Designing a minibinder against a Lactobacillaceae HIT domain-containing protein

The surface covered by this binder is made up of a short strand, the loops around it and one face of a neighboring helix. It belongs to a HIT domain-containing protein from Lactobacillaceae. The strand offers backbone hydrogen bonds beside aliphatic side chains, the loops supply a tyrosine and an arginine, and the helix face is mostly polar apart from a valine.

Target sequence: MTTSKQTNCPFCDKPANEILLSNYLAVAFNDIHPMAPGHMLIVPRRHCQTLFDATPEEQHAMMDLLSQAKQSLDVQLHPRGYQVFSHVGQIAGQRVDHAHIHLVPVA

Starting binder, 84 residues: RLKEEEVTILIEIYDKNGKLVKTKTLKRKSKVYEEPPEPGFIRQFPAEVKGKLYTVTIKIDLMSPELDKIAKEIEKNIEKIILQ

This is the structural model for those sequences.
């Protein structure tokens, strides 16, 4: 059974007041179903389906924002480490068809 | 395409408990993109001043290729800004 169609993208429609970090091509915000305190998502502003559909410039902007998010979480939470990953495709666990990187603090 | 505009730079300074303790607004002329995305530019970094740890958020309302440079200049001068 296929999943239902969505007419709107929850990441494209993320309210501006929920955006914690942003640059020219990417934004970052909290995951609404966090795996751990401070679980953030880094996504391109443009709707594209997977990390591999992002342009090199978009990927660079996402990595810059990932680094800034890690620095912020270091200060706020002092985690012992991080998980950084992206699920590419539904079979791999992707649930939203908008490219995103997970940044998950590990206490 | 770029146009000359005045950008508004909002600097928010939070203490270690997440409480907003200071706000500063600066204005600067910059070349900005004609259709800037929302939200604009939001950068965050830690700062330690006189043994106290702060989190600094820089929000710039328009998008410019100069924003990283501007943010780094603020970062270098953040101690002065916090102590004012």
């Amino acid at each position: 059974m296929t999943t239902s169609k969505q007419t709107n993208c929850p990441f494209c429609d993320k309210p501006a007041n929920e955006i914690l970090l942003s640059n020219y091509l990417a934004v970052a915000f909290n995951d609404i179903h966090p795996m751990a305190p401070g679980h953030m998502l880094i996504v391109p502003r443009r709707h594209c389906q997977t990390l591999f559909d992002a342009t090199p410039e978009e990927q660079h902007a996402m990595m810059d924002l990932l680094s800034q998010a890690k620095q912020s979480l270091d200060v706020q939470l002092h985690p012992r480490g991080y998980q950084v990953f992206s699920h590419v495709g539904q079979i791999a666990g992707q649930r939203v068809d908008h490219a995103h990187i997970h940044l998950v603090p590990v206490a | 395409r770029l146009k000359e505009e005045e950008v508004t730079i909002l600097i928010e300074i939070y203490d270690k408990n997440g409480k907003l303790v200071k706000t500063k607004t600066l204005k600067r002329k910059s070349k900005v993109y004609e259709e800037p995305p929302e939200p604009g530019f939001i950068r965050q970094f830690p700062a330690e001043v006189k043994g106290k740890l702060y989190t600094v958020t820089i929000k710039i309302d328009l998008m410019s290729p100069e924003l990283d440079k501007i943010a780094k200049e603020i970062e270098k001068n953040i101690e002065k800004i916090i102590l004012q």

The binder's third strand, which includes residues 41 to 46, meets the target strand at Ser22 and runs on toward the helix, while the preceding binder loop lies against target Arg45. All structures and changes in binding described here are computational predictions rather than experimental observations. Each mutant is built from, and compared with, the best design so far, called the current lead. Swaps are always in the binder.

1. The first mutant combines Pro37 to Glu with Phe45 to Leu. Pro37 rests against target Arg45, and Phe45 only grazes target Gln71. Computed binding goes down sharply, and the mutant cannot be placed reliably on the target. A glutamate near an arginine looks attractive, but the proline may matter more for holding the loop in shape, and the loss of the phenylalanine could also contribute.

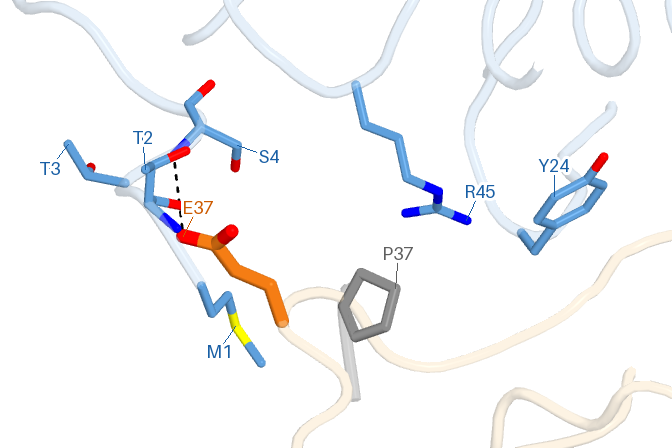
Pro37 to Glu, with the old side chain in gray, the new one in orange and target residues, including Tyr24 and Arg45, in blue. These views use one predicted model apiece and draw its polar contacts as dashes; the text follows the consensus of the predictions, so the two can differ.

2. Ile42 to Met comes with Gln44 to Leu. Ile42 lies against target Leu21 and pairs its backbone with target Ser22, while Gln44 hydrogen-bonds to target Ser72 and Gln76. The calculation strongly disfavors the pair and gives no dependable arrangement of the complex. Leucine cannot replace the amide's hydrogen bonds, and flexible methionine may brace the strand less well than isoleucine.

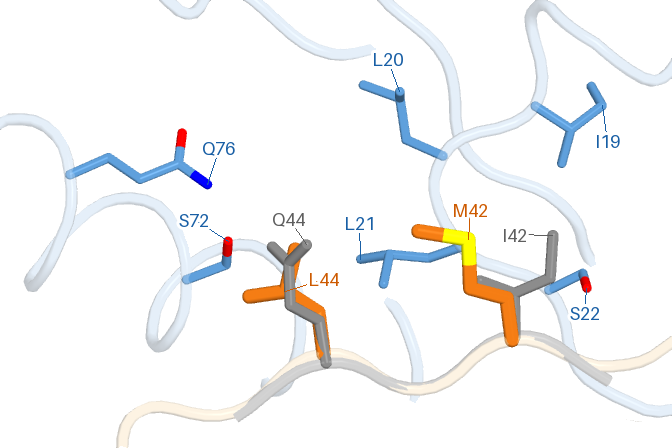
Ile42 to Met and Gln44 to Leu, overlaid on the lead's pose near target Leu21, Ser22, Ser72 and Gln76.

3. Three loop positions change: Pro36 to Glu, Pro39 to Asp and Met63 to Ala. Pro36 has no lasting target contact, Pro39 touches target Ala16 and Ile19 and bonds through its backbone to Arg45, and Met63 covers target Asn23 and Tyr24. The modelled interaction gets weaker. The binder's position becomes uncertain, perhaps because losing the prolines loosens the loop while alanine gives up packing.

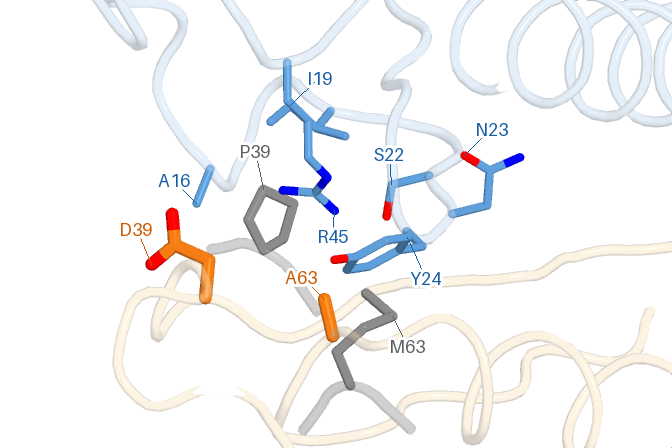
Pro39 to Asp and Met63 to Ala, with target Ala16, Ile19, Asn23, Tyr24 and Arg45.

4. This mutant carries Gln44 to Thr, Pro46 to Phe and Met63 to Ser. Gln44 bonds to target Ser72 and Gln76, Pro46 sits on target Gln71 and Val75, and Met63 meets target Asn23 and Tyr24. The set is predicted to be very harmful, with no trustworthy pose. Threonine is probably too short to span the glutamine's partners, and phenylalanine may crowd the helix.

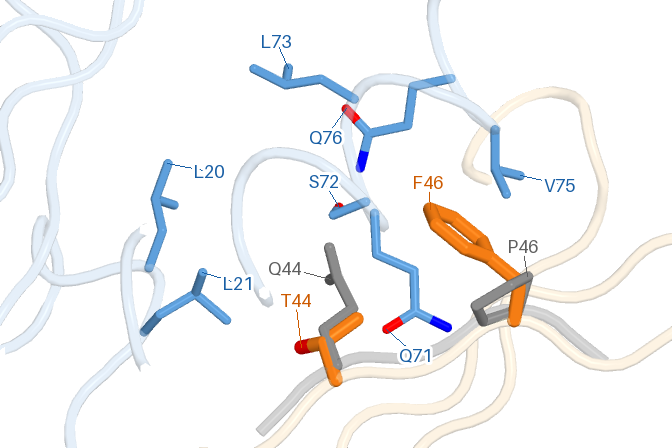
Gln44 to Thr and Pro46 to Phe, superimposed on the lead beside target Gln71, Ser72, Val75 and Gln76.

5. Asn77 to Glu alters a position in the binder's helix that makes no steady contact with the target. Computed binding goes up, and this mutant becomes the current lead. Glu77 makes no steady contact either, so the interface does not explain the gain. Glutamate generally suits a helix better than asparagine and might stabilize the fold.

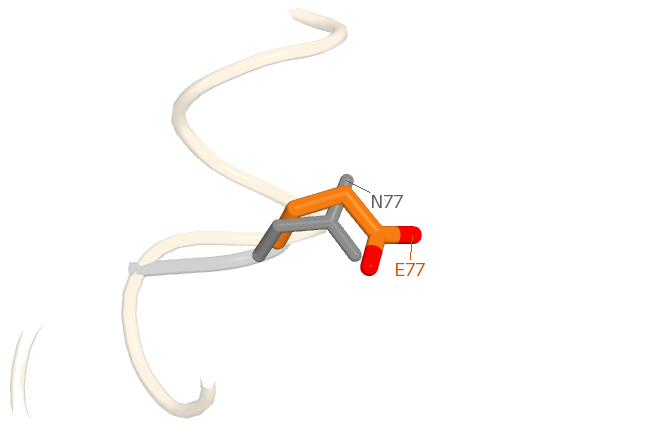
Asn77 to Glu, with no target residue near enough to draw.

6. Arg1 to Gly is paired with Gly40 to Pro. Arg1 has no regular partner on the target, whereas the Gly40 backbone hydrogen-bonds to target Ser22 and Arg45. The pair is expected to reduce affinity greatly, and no clear binding mode emerges. Proline lacks an amide hydrogen and restricts backbone angles, either of which could spoil the geometry of this loop.

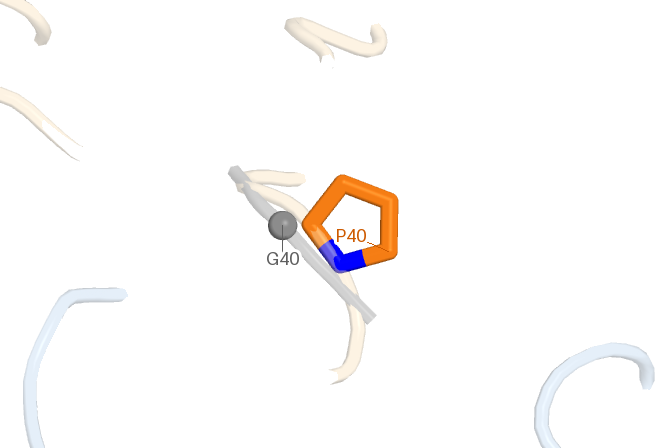
Gly40 to Pro, with no target residue within drawing range.

7. Arg1 to Gly now comes with Glu48 to Lys in the third strand and Leu67 to Met in the helix. None of the old residues holds a contact with the target. The calculation favors the combination, and all three swaps enter the current lead. The new residues also lack steady contacts, leaving the gain unexplained. Since Gly1 is acceptable here, Pro40 looks the likelier cause of the previous loss.

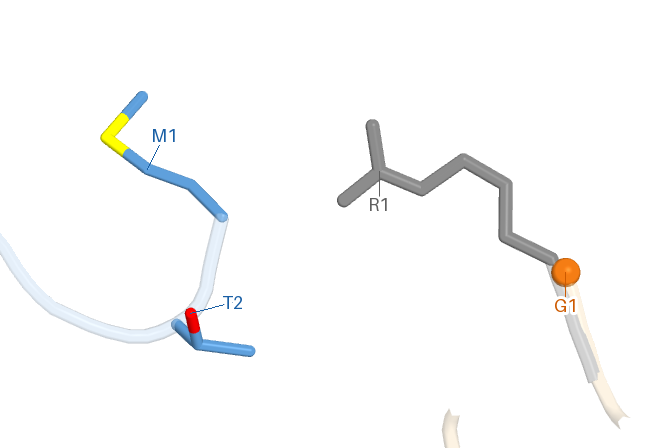
Arg1 to Gly, with target Met1 and Thr2.

8. Gly40 to Thr and Ile42 to Phe both affect residues whose backbones bond to target Ser22. Gly40 also bonds to target Arg45, and in the current lead Ile42 nestles against target Ile19, Leu20 and Leu21. The modelled interaction gets much weaker, with no reliable placement. Threonine may strain the loop, and the aromatic ring may be too bulky for that aliphatic patch.

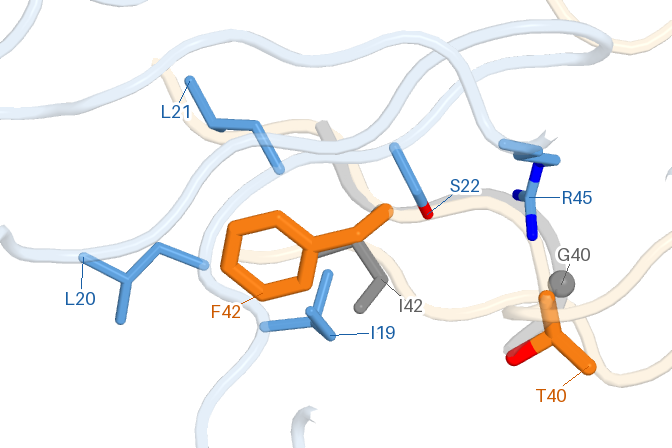
Gly40 to Thr and Ile42 to Phe, overlaid on the lead's pose with target Ile19 through Ser22 and Arg45.

9. Here the swaps are Glu38 to Asp, Phe41 to His and Gln44 to Leu. The Glu38 backbone bonds to target Arg45, Phe41 brushes target Ser22 and Asn23, and Gln44 bridges target Ser72 and Gln76. Computed binding falls steeply, and the complex is poorly defined. As in mutant 2, leucine's inability to make those hydrogen bonds is a plausible cause, though it is not tested alone.

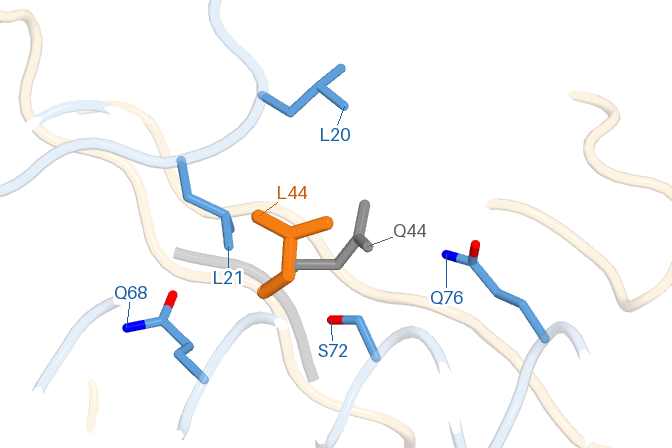
Gln44 to Leu, superimposed on the lead near target Gln68, Ser72 and Gln76.

10. Tyr33 to Arg accompanies Ile42 to Pro. Tyr33 leans on target Tyr24, and Ile42 both covers the aliphatic patch and pairs with target Ser22. This mutant is heavily disfavored by the calculation and has no credible pose. Proline cannot donate a backbone hydrogen bond, so it probably disrupts the strand pairing, while arginine gives up a contact between aromatic rings.

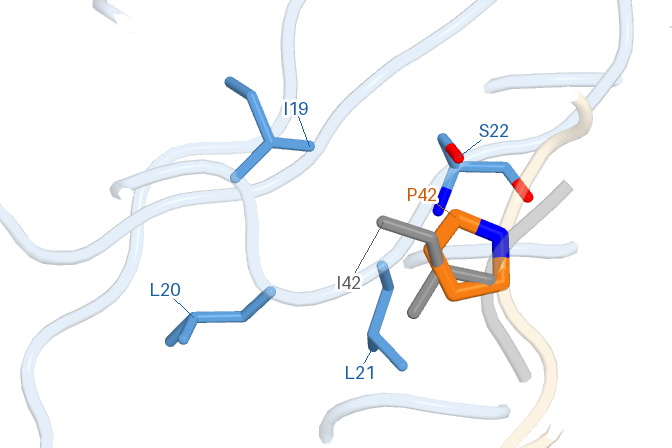
Ile42 to Pro, laid onto the lead's pose beside target Ile19, Leu20, Leu21 and Ser22.

11. Phe41 to Tyr is combined with Ser64 to Gly. Phe41 lightly touches target Ser22 and Asn23, and Ser64 sits in a loop without a steady target contact. The swaps are predicted to be helpful, and both join the current lead. Tyr41 makes the same glancing contacts and Gly64 gains none, so the contacts reveal neither the reason nor which swap is responsible.

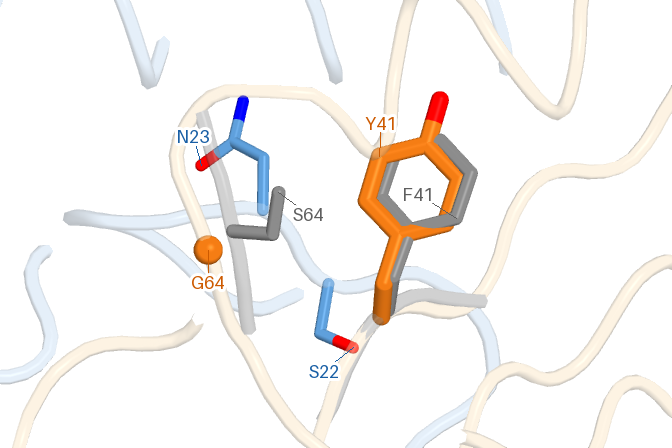
Phe41 to Tyr and Ser64 to Gly, with target Ser22 and Asn23.

12. Tyr33 to Phe comes with Gly40 to Leu. Tyr33 rests on target Tyr24, and the Gly40 backbone bonds to target Ser22 and Arg45. Computed binding goes down. Phe33 keeps its contact, but Leu40 retains only the bond to Ser22. Elsewhere, binder Tyr41 settles against target Asn23 and binder Arg43 gains a salt bridge to target Asp64. These additions apparently fail to offset the lost Arg45 bond, possible loop strain or the missing hydroxyl at position 33.

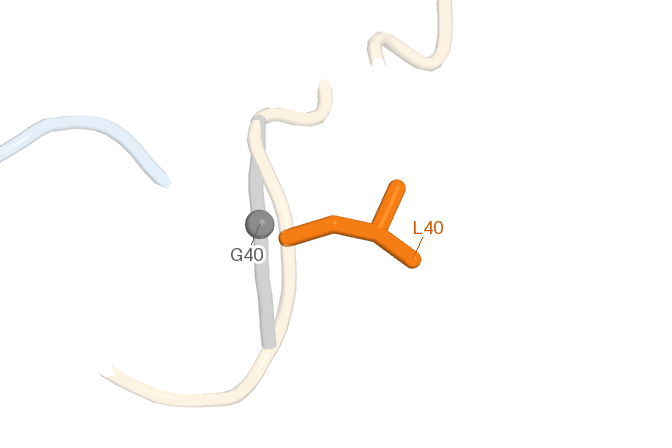
Gly40 to Leu, with no target residue close enough to show.

13. This mutant has Glu38 to Trp, Ile42 to Phe and Met63 to Leu. The old residues meet the target at Arg45, at Ile19 through Ser22, and at Asn23 and Tyr24, respectively. A large drop in affinity is expected, and the binder finds no settled position. Phe42 is shared with mutant 8, which hints again at crowding, although the other swaps could add to the damage.

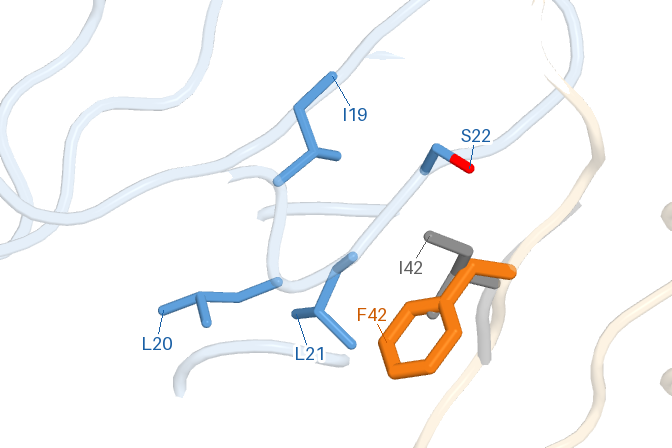
Ile42 to Phe, with target Ile19, Leu20, Leu21 and Ser22.

14. Arg43 to Ala shortens a side chain that lies against target Gln68. The modelled interaction becomes far weaker, leaving no reliable pose. Because the swap is made alone, the loss belongs to this position. Alanine presumably cannot reach the target helix, and it is also a poorer strand former.

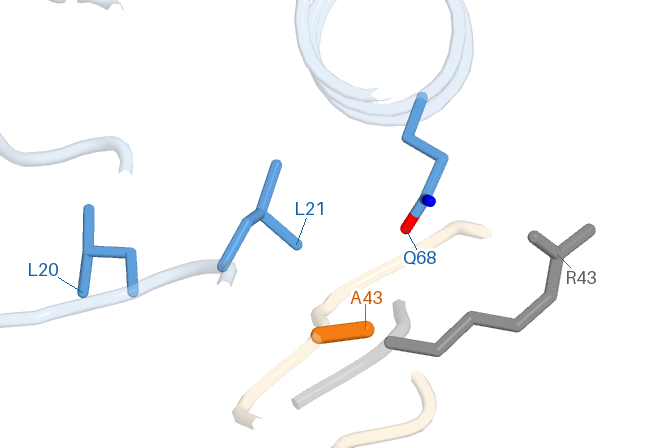
Arg43 to Ala, overlaid on the lead's pose with target Leu20, Leu21 and Gln68.

15. Pro37 to Thr, Ile42 to Tyr and Gln44 to Thr are made together. Pro37 touches target Arg45, Ile42 sits on the target strand, and Gln44 bonds to target Ser72 and Gln76. The calculation strongly disfavors them and cannot position the binder with confidence. A looser loop, an oversized ring and a shortened polar side chain could each be responsible.

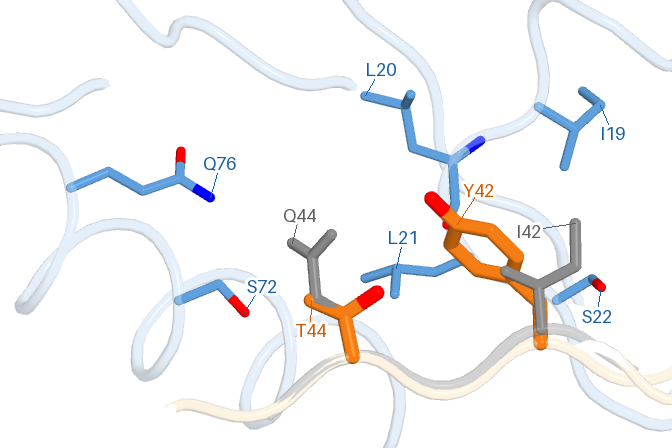
Ile42 to Tyr and Gln44 to Thr, superimposed on the lead with target Ile19 through Ser22, Ser72 and Gln76.

16. Pro37 to Glu is joined by Ile42 to Ser, replacing residues that contact target Arg45 and target Ile19 through Ser22, respectively. Computed binding drops a long way, and the docking is uncertain. Serine could in principle keep the backbone pairing, but it offers little to an aliphatic patch. Glu37, also present in mutant 1, may share the blame.

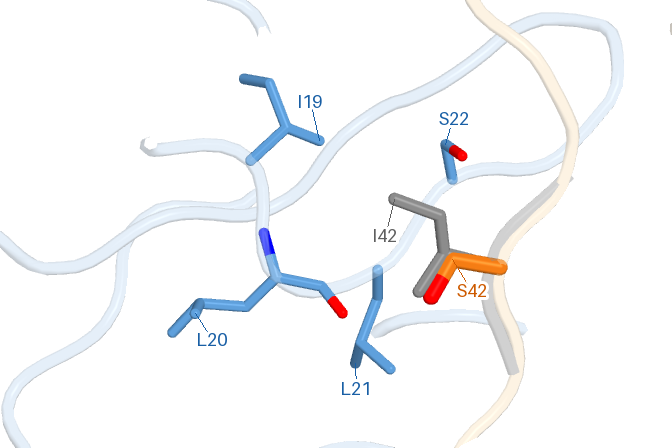
Ile42 to Ser, laid onto the lead's pose near target Ile19 through Ser22.

17. Arg43 to His changes the residue resting on target Gln68. The swap is predicted to be harmless but brings no clear gain, so the current lead keeps arginine. His43 still lies against Gln68 and adds a hydrogen bond to it, while binder Pro46 loses its contact with target Val75. Set beside the alanine result, this suggests that reaching Gln68 matters more than carrying a full positive charge.

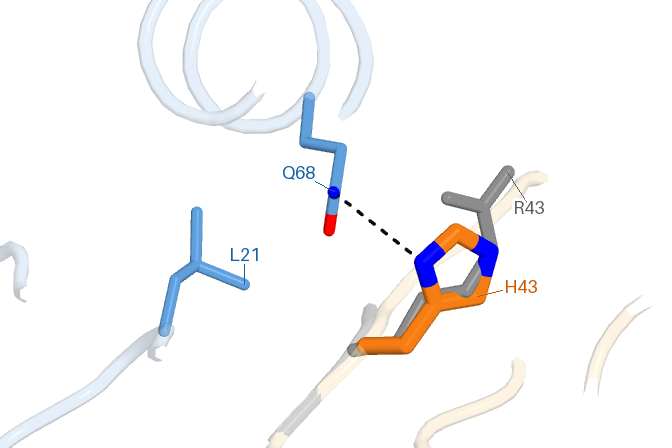
Arg43 to His, with target Leu21 and Gln68.

18. Ile42 to Val, Arg43 to Leu and Pro46 to Tyr all fall in the third strand. The old residues touch target Ile19 through Ser22, target Gln68, and target Gln71 and Val75, respectively. The combination is expected to reduce affinity severely and yields no convincing complex. Valine may cover less of the patch, leucine lacks the polar groups of arginine and histidine, and tyrosine may crowd the helix.

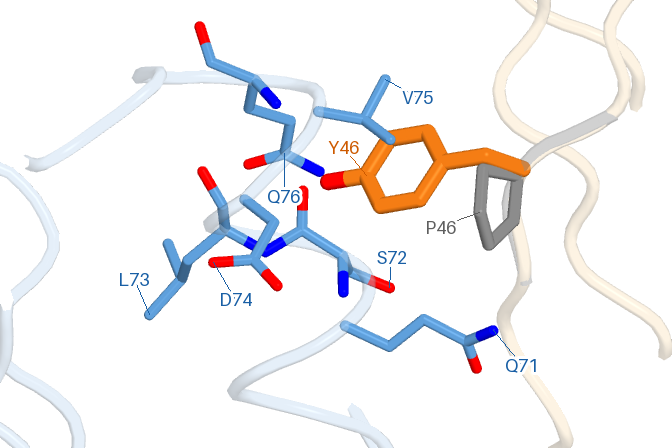
Pro46 to Tyr, overlaid on the lead's pose beside target Gln71 through Gln76.

The best design overall is mutant 11, which carries Arg1 to Gly, Phe41 to Tyr, Glu48 to Lys, Ser64 to Gly, Leu67 to Met and Asn77 to Glu. Its predicted binding is far better than that of the starting design, and its interface is modelled with moderate confidence.

Final sequence: GLKEEEVTILIEIYDKNGKLVKTKTLKRKSKVYEEPPEPGYIRQFPAKVKGKLYTVTIKIDLMGPEMDKIAKEIEKEIEKIILQ

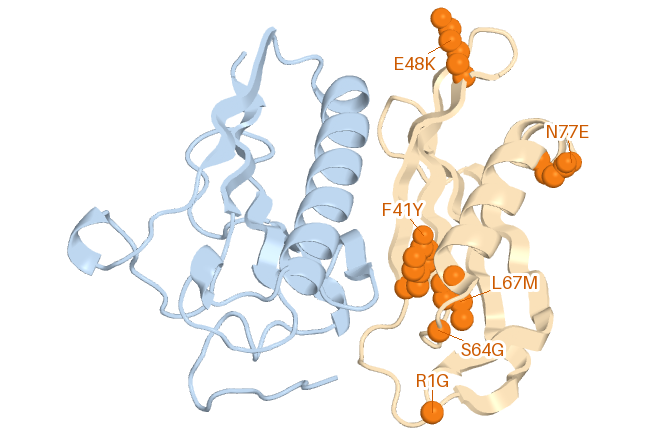
The whole final complex, with the target in pale blue, the binder in pale orange and the side chains that differ from the start as orange spheres.

The predictions favor a binder that preserves this interface and varies around it. The gains come from positions with little or no target contact, for reasons the contacts do not reveal, and only Glu77 earns individual credit. At the center, the favored binder pairs its backbone with target Ser22 and lays a medium-sized, branched hydrophobic side chain, Ile42, on target Ile19, Leu20 and Leu21. Position 43 needs enough reach to meet target Gln68, which arginine and histidine both provide. Gln44 supplies a long polar side chain for target Ser72 and Gln76, and compact Pro46 joins binder Leu53 against target Val75.

On the other side, the calculation favors the binder loop from Pro37 through Gly40, with its prolines and glycine intact and its backbone bonding to target Arg45. Binder Tyr33 and Met63 provide aromatic and hydrophobic cover for target Tyr24. The predictions argue against trimming position 43 to alanine, adding a side chain at 40, replacing Ile42 or Gln44, and putting a large ring at 46. Only the first of these warnings rests on a single swap, while the others are inferred from repeated losses in combined mutants.